# Designing a minibinder against a Demequina AIG2-like domain

The binder covers a patch of exposed β-strands, bordered by a proline-rich loop near the target's N-terminus and by a loop of glycines and alanines. Much of this surface is nonpolar, with acidic side chains scattered around it. The target is a gamma-glutamylcyclotransferase AIG2-like domain-containing protein from Demequina, and the sequence shown may be just one domain of it. All structures and binding effects described here are predicted by computation; none has been measured in a laboratory.

Target sequence: MHNLLVTAPLTPPPLDGGLDLPYLVYGTLREGGSNAHLVTRHGGRWTGSLILDGFAMVDAPAGYPYVLPRDGAAVRAEVVMPPADARAQVSLRRDLDLLEGFTLGGAANNYERVPLTFVDPRDGADRWGWLYVAGAGALIDGLPAIESGDWFARP

Starting design, a 70-residue minibinder: MSDDDDDERRRRRRRRILYQQFILLIVEFKWWLKKNGFSDDEIRRLVRAFKRILERIAKGFGYDFDLDDR

The binder lays its first helix across the strands, while its second helix and C-terminal tail reach neighbouring loops. Each design makes one mutation in the template, meaning the best binder so far, and is compared with it.

## D68S

Asp68 lies in the binder's tail and has no lasting contact with the target. Changing it to serine leaves predicted binding about the same. Ser68 makes no stable contact either, so the lost charge probably matters little here. The starting design remains the template.

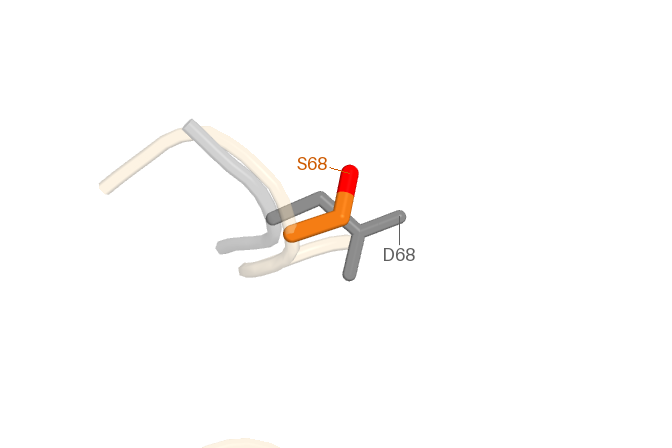
D68S, with no target residue near enough to draw; in the close-ups the old side chain is gray, the new one orange and target residues blue. In every panel, a dashed line is a polar contact in that particular model; the description keeps to bonds found in a majority of the models.

## L24M

Leu24, on the binder's first helix, rests against the target's Phe55 and Pro69. With methionine in its place, predicted affinity rises sharply, and this design becomes the template.

Met24 keeps Pro69 and trades Phe55 for the target's strand residues Val114 and Val133. Its longer, unbranched side chain probably follows this nonpolar surface better than leucine can. Elsewhere, binder Lys30 gains a hydrogen bond to the backbone of target Gly106. The binder's Arg15 loses its packing against target Leu10, Arg16 its salt bridge to target Asp126, and Val27 its contact with target Val133, so the helix may have settled slightly differently.

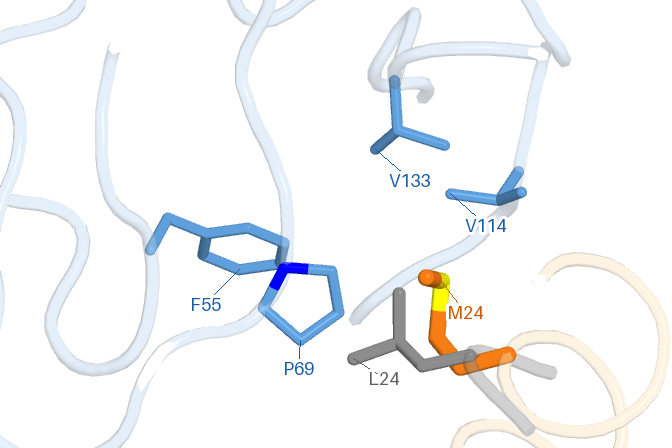
L24M with target residues Phe55, Pro69, Val114 and Val133.

## R16Q

In the template, Arg16 of the first helix lies against the target's Thr117 and Trp128. Glutamine here has little predicted effect, and the mutation is not kept. Gln16 still touches Trp128, and it now meets target Pro9 and hydrogen-bonds to its backbone. The new contacts seem to be an even exchange for the old.

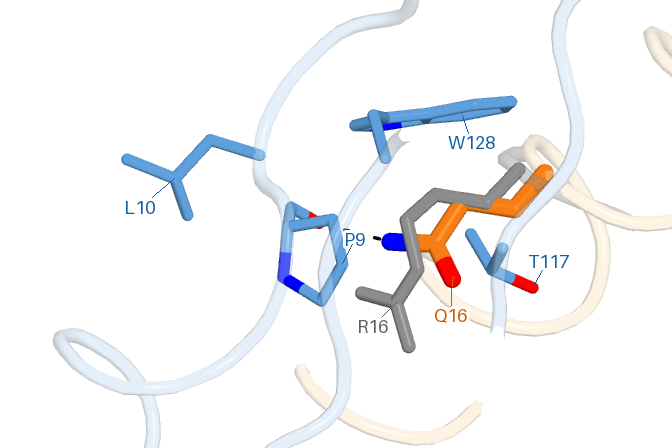
R16Q with target residues Pro9, Leu10, Thr117 and Trp128.

## E28L

The binder's Glu28 only grazes target Pro69. Predicted affinity holds steady when it becomes leucine, so the template stands. Leu28 finds no consistent partner, and binder Met24 loses its contact with target Val133. A nonpolar side chain apparently has little to cover from this position.

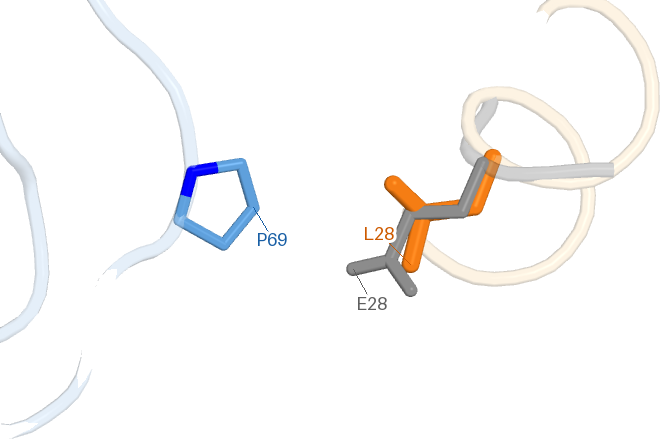
E28L beside target Pro69.

## R16A

This mutation cuts binder Arg16, which touches target Thr117 and Trp128, back to alanine. It is predicted to boost binding and joins L24M in the template.

Ala16 nestles against the target's Leu10 and Trp128, and binder Ile23 gains a contact with target Leu15. A methyl group probably suits this nonpolar spot and lets the helix sit snugly. Since glutamine brought no predicted gain, removing the charge does not seem to be enough; small size or alanine's preference for helices may also count.

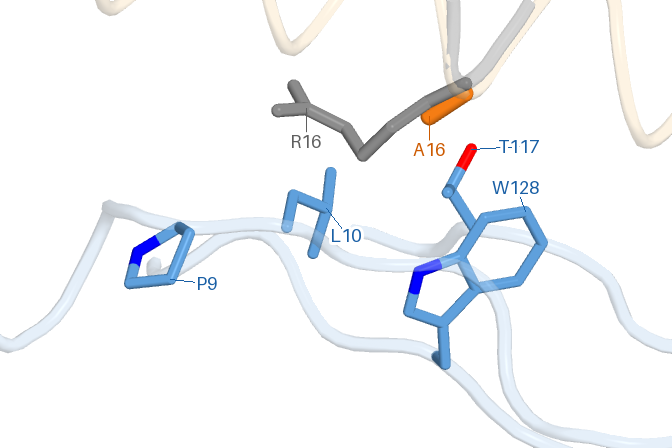
R16A with target residues Pro9, Leu10, Thr117 and Trp128.

## R15A

Arg15 of the binder leans on Pro12 in the target's proline-rich loop. Alanine makes no appreciable difference to predicted binding and is not adopted. Ala15 has no persistent target contact, while farther along the helix Lys35 adds packing against target Asp141. The arginine's contact with Pro12 appears dispensable.

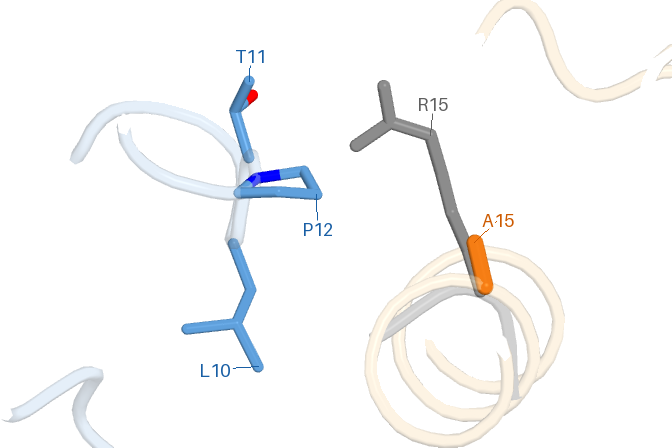
R15A with target residues Leu10, Thr11 and Pro12.

## V27L

Val27, in the binder's first helix, sits against target Glu112. Predicted affinity falls when leucine replaces it, and the template keeps valine.

Leu27 touches Glu112 and also reaches target Val133, but its neighbours shift. Binder Met24 swaps target Pro69 for Phe55, binder Tyr19 loses target Trp128, and binder Ile23 loses target Leu15. The larger side chain probably nudges the helix out of position, costing more than its own added contact is worth.

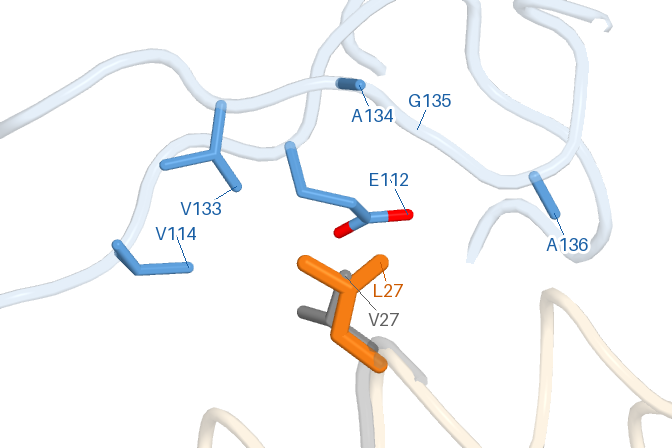
V27L with target residues Glu112, Val114 and Val133 through Ala136.

## K30E

The binder's Lys30 forms a salt bridge with target Glu112 and a hydrogen bond to the backbone of target Gly106. Reversing its charge with glutamate is predicted to diminish binding greatly, and the mutation is dropped.

The model no longer places the binder reliably, so no new contacts can be described. The likely cause is that glutamate would repel Glu112 and could not donate a hydrogen bond to a backbone carbonyl.

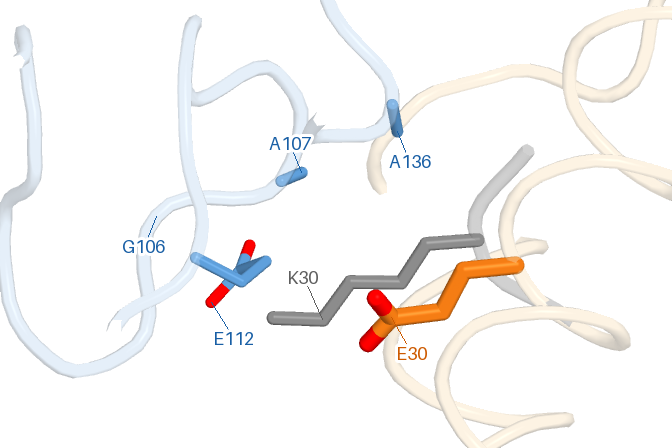
K30E with target residues Gly106, Ala107, Glu112 and Ala136.

## Q20F

Binder Gln20 touches the target's Leu116 and Trp128, and hydrogen-bonds to both the backbone and the side chain of target Thr117. With phenylalanine here the predicted effect is neutral, and glutamine stays. Phe20 gives up the hydrogen bonds and lies against target Phe55 and Leu116. The added nonpolar packing may roughly repay the lost polar bonds.

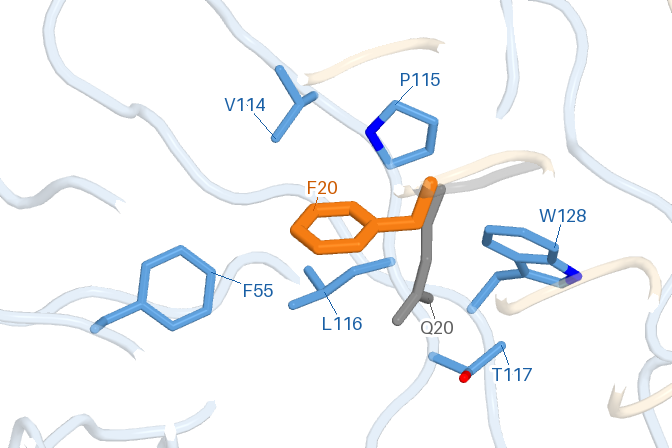
Q20F with target residues Phe55, Val114 through Thr117, and Trp128.

## I23L

The binder's Ile23 fits against target Leu15, Val114 and Pro115. For its isomer leucine, the predicted effect is negative, so isoleucine is retained.

Leu23 holds on to Pro115 alone, and binder Tyr19 loses its own contact with that proline. Because the two side chains are alike in size and hydrophobicity, shape is the likely explanation. Isoleucine branches next to the backbone, which seems to put its carbons where this surface can meet them.

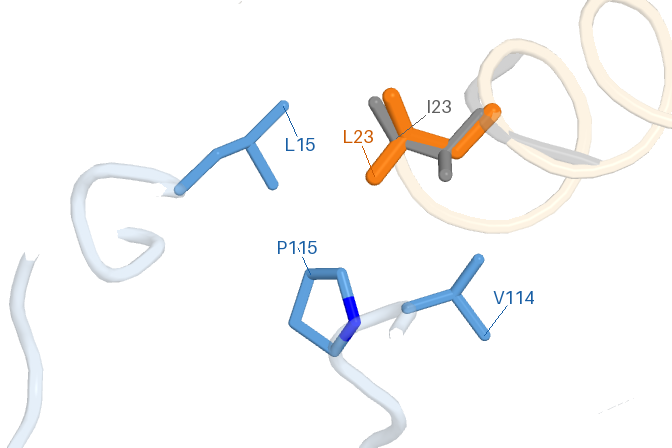
I23L with target residues Leu15, Val114 and Pro115.

## R13E

Arg13 of the binder makes a salt bridge with target Asp126. Glutamate leaves predicted affinity essentially unchanged and is not carried forward. Glu13 loses the bridge and just brushes target Ala8. Unlike the pair made by binder Lys30, this one seems to contribute little, perhaps because it lies at the edge of the interface, where water can screen the charges.

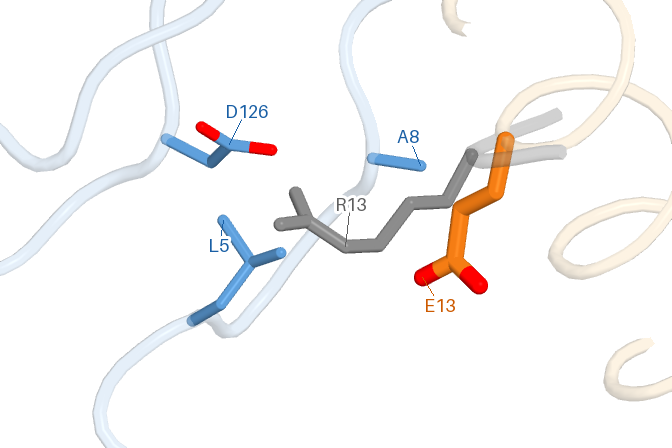
R13E with target residues Leu5, Ala8 and Asp126.

## R44S

On the binder's second helix, Arg44 lies against target Ala107. Shortening it to serine neither raises nor lowers predicted affinity to any real degree, and the template is unchanged. Ser44 has only glancing contact with target Gly105 and Ala107, which suggests that this loop does not need a long side chain here.

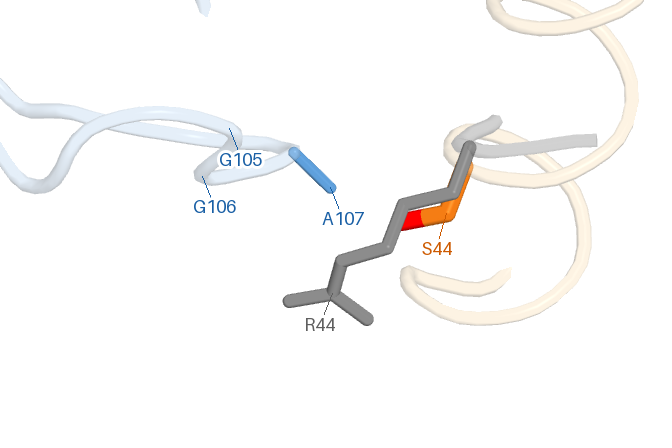
R44S with target residues Gly105, Gly106 and Ala107.

## R15L

Here leucine replaces binder Arg15, which rests on target Pro12. Predicted binding stays level, and arginine remains. Leu15 of the binder preserves the contact with Pro12. As arginine, alanine and leucine all fare alike, this position seems to have little influence.

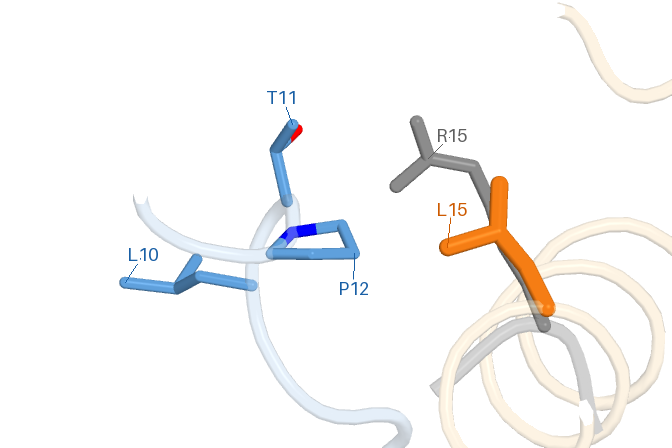
R15L with target residues Leu10, Thr11 and Pro12.

## Y19H

The ring of binder Tyr19 touches the target's Pro12, Pro115 and Trp128. Substituting histidine is predicted to diminish binding, so it is set aside.

His19 retains only Pro12, and binder Ile23 loses target Leu15. Binder Arg15 trades its contact with Pro12 for a hydrogen bond to the backbone of target Leu10, and binder Asp69 picks up target Leu15, but these changes evidently do not compensate. The smaller, more polar ring is probably a poor match for a site lined by prolines and tryptophan.

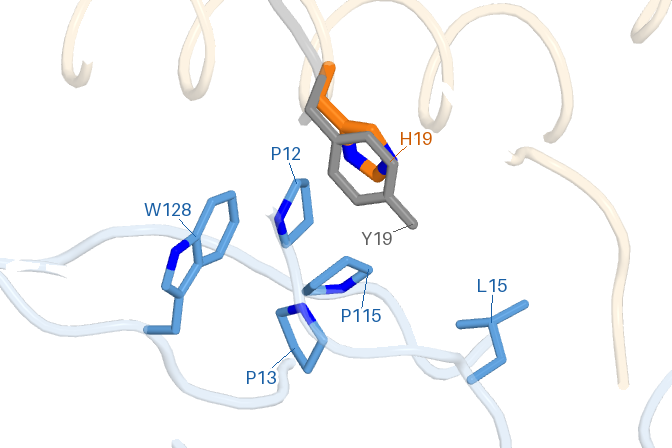
Y19H with target residues Pro12, Pro13, Leu15, Pro115 and Trp128.

## V27I

Isoleucine adds a carbon to binder Val27, the residue resting on target Glu112, while keeping its branching next to the backbone. Predicted affinity falls, and valine is kept.

Ile27 touches Glu112 and gains no new partner, while binder Ile23 loses target Leu15, just as with V27L. That both larger residues do this suggests a limit on size at position 27, whichever way the side chain branches.

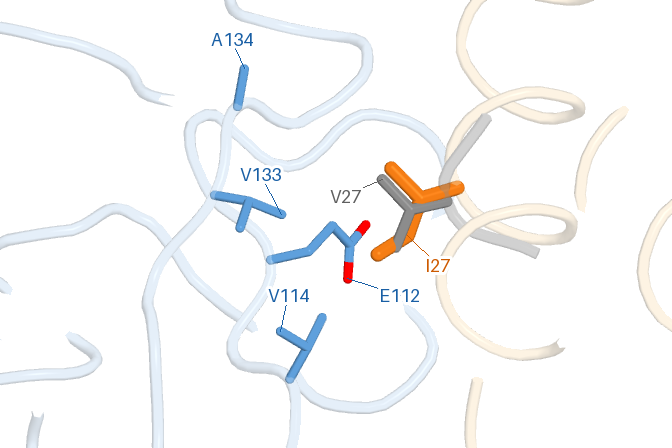
V27I with target residues Glu112, Val114, Val133 and Ala134.

## Y19F

Phenylalanine removes the hydroxyl from binder Tyr19, whose ring meets target Pro12, Pro115 and Trp128. The predicted effect is positive, and the template now carries L24M+R16A+Y19F.

Phe19 keeps all of these partners and adds target Leu15. The tyrosine made no steady hydrogen bond to the target, so losing its hydroxyl probably costs little and lets the ring settle into nonpolar surroundings. This agrees with the predicted loss for the more polar histidine.

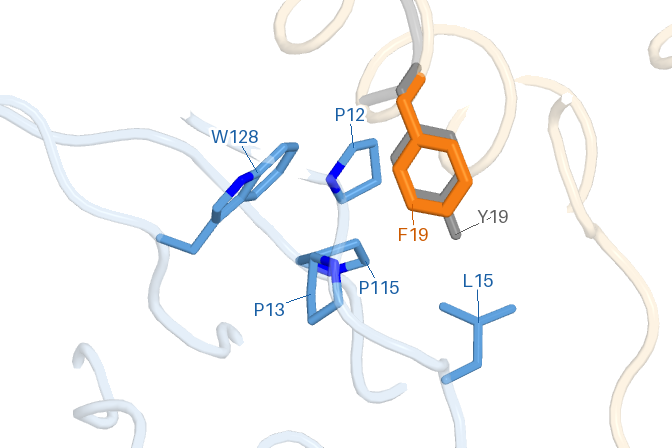
Y19F with target residues Pro12, Pro13, Leu15, Pro115 and Trp128.

## K34F

Lys34, late in the binder's first helix, lies across target Ala108 and Ala136. Phenylalanine produces no clear change in predicted binding and is not taken up. Phe34 touches both alanines and also reaches target Leu139. The contacts do not explain why this extra packing brings no benefit.

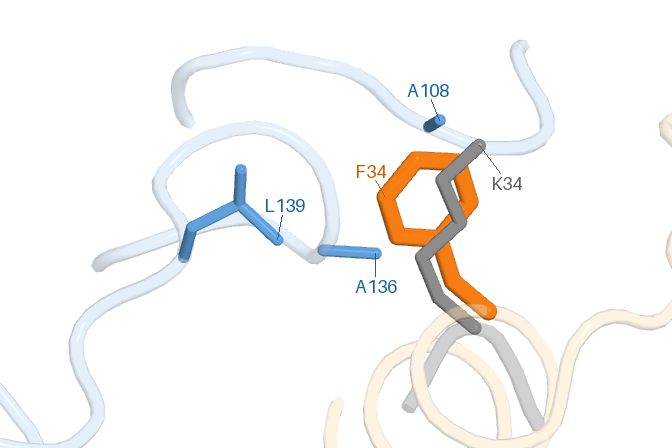
K34F with target residues Ala108, Ala136 and Leu139.

## R44S in the Phe19 template

In the current template, binder Arg44 only skims target Gly105 and Ala107. With serine, predicted affinity is again about the same, and arginine stays. Ser44 skims the same residues, and binder Lys35 adds packing against target Asp141. Position 44 appears peripheral in both templates.

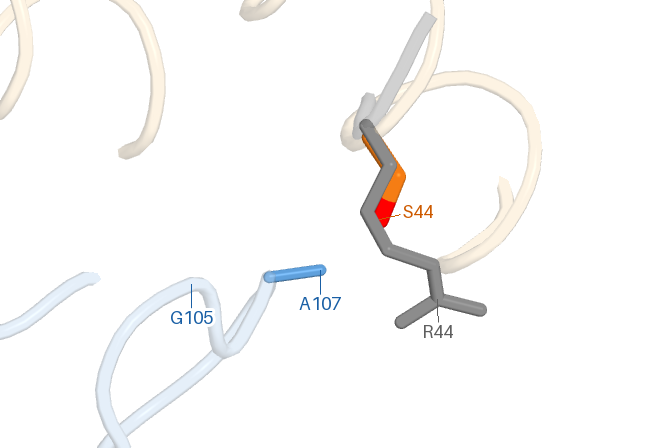
R44S with target residues Gly105 and Ala107.

## R70E

The binder ends in Arg70, which in this template makes only faint contact with target Asp16 and Leu104. The predicted effect of glutamate is negligible, and the template is left as it is. Glu70 lightly brushes target Gly105. The end of the tail is probably too loosely held for its charge to matter.

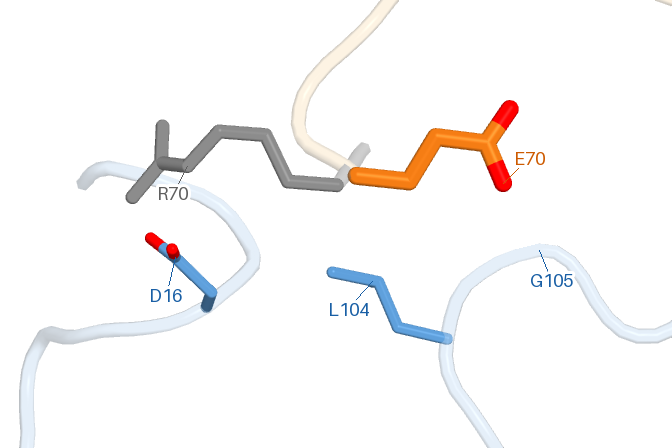
R70E with target residues Asp16, Leu104 and Gly105.

## The final design

The best design overall is L24M+R16A+Y19F. Its predicted binding is far stronger than that of the starting design, and its interface is modelled with confidence.

Final sequence: MSDDDDDERRRRRRRAILFQQFIMLIVEFKWWLKKNGFSDDEIRRLVRAFKRILERIAKGFGYDFDLDDR

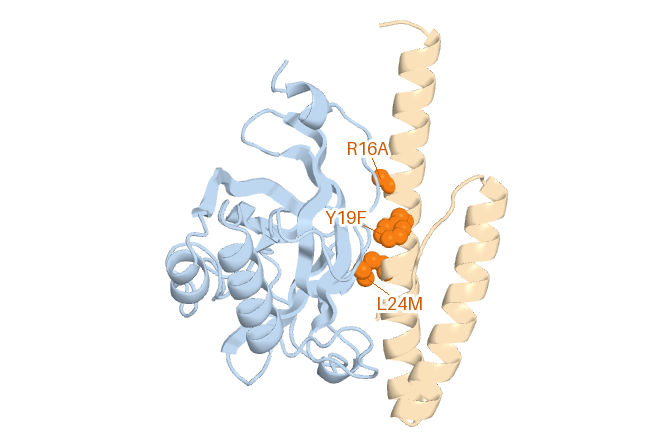
The whole final complex, with the target pale blue, the binder pale orange and the side chains that differ from the start shown as orange spheres.

## What this target wants from a binder

The predictions favor a helix with a closely fitted nonpolar face, carried by binder positions 16, 19, 23, 24 and 27. They favor a small residue such as alanine at 16, against target Leu10 and Trp128, and a nonpolar aromatic ring at 19, among target Pro12, Leu15, Pro115 and Trp128. Position 23 does better with isoleucine than leucine, against target Leu15, Val114 and Pro115. Position 24 prefers methionine, which reaches target Pro69, Val114 and Val133, and position 27 prefers a compact valine.

The charge that appears to matter is binder Lys30, paired with target Glu112 and the backbone of Gly106. Binder Trp31 lies against target Leu68, Ala134, Gly135, Ala136 and Ile140 and hydrogen-bonds to the Ala134 backbone. It looks like an anchor, although no mutation tests it. Position 20 accepts either glutamine's hydrogen bonds or phenylalanine's packing, and positions 13, 15, 28, 34, 44, 68 and 70 tolerate the substitutions tried without predicted gain.

Above all, the predictions argue against a negative charge at binder position 30. They also disfavor a smaller, polar ring at 19, leucine at 23 and added bulk at 27, where even one extra carbon seems to loosen contacts farther along the helix.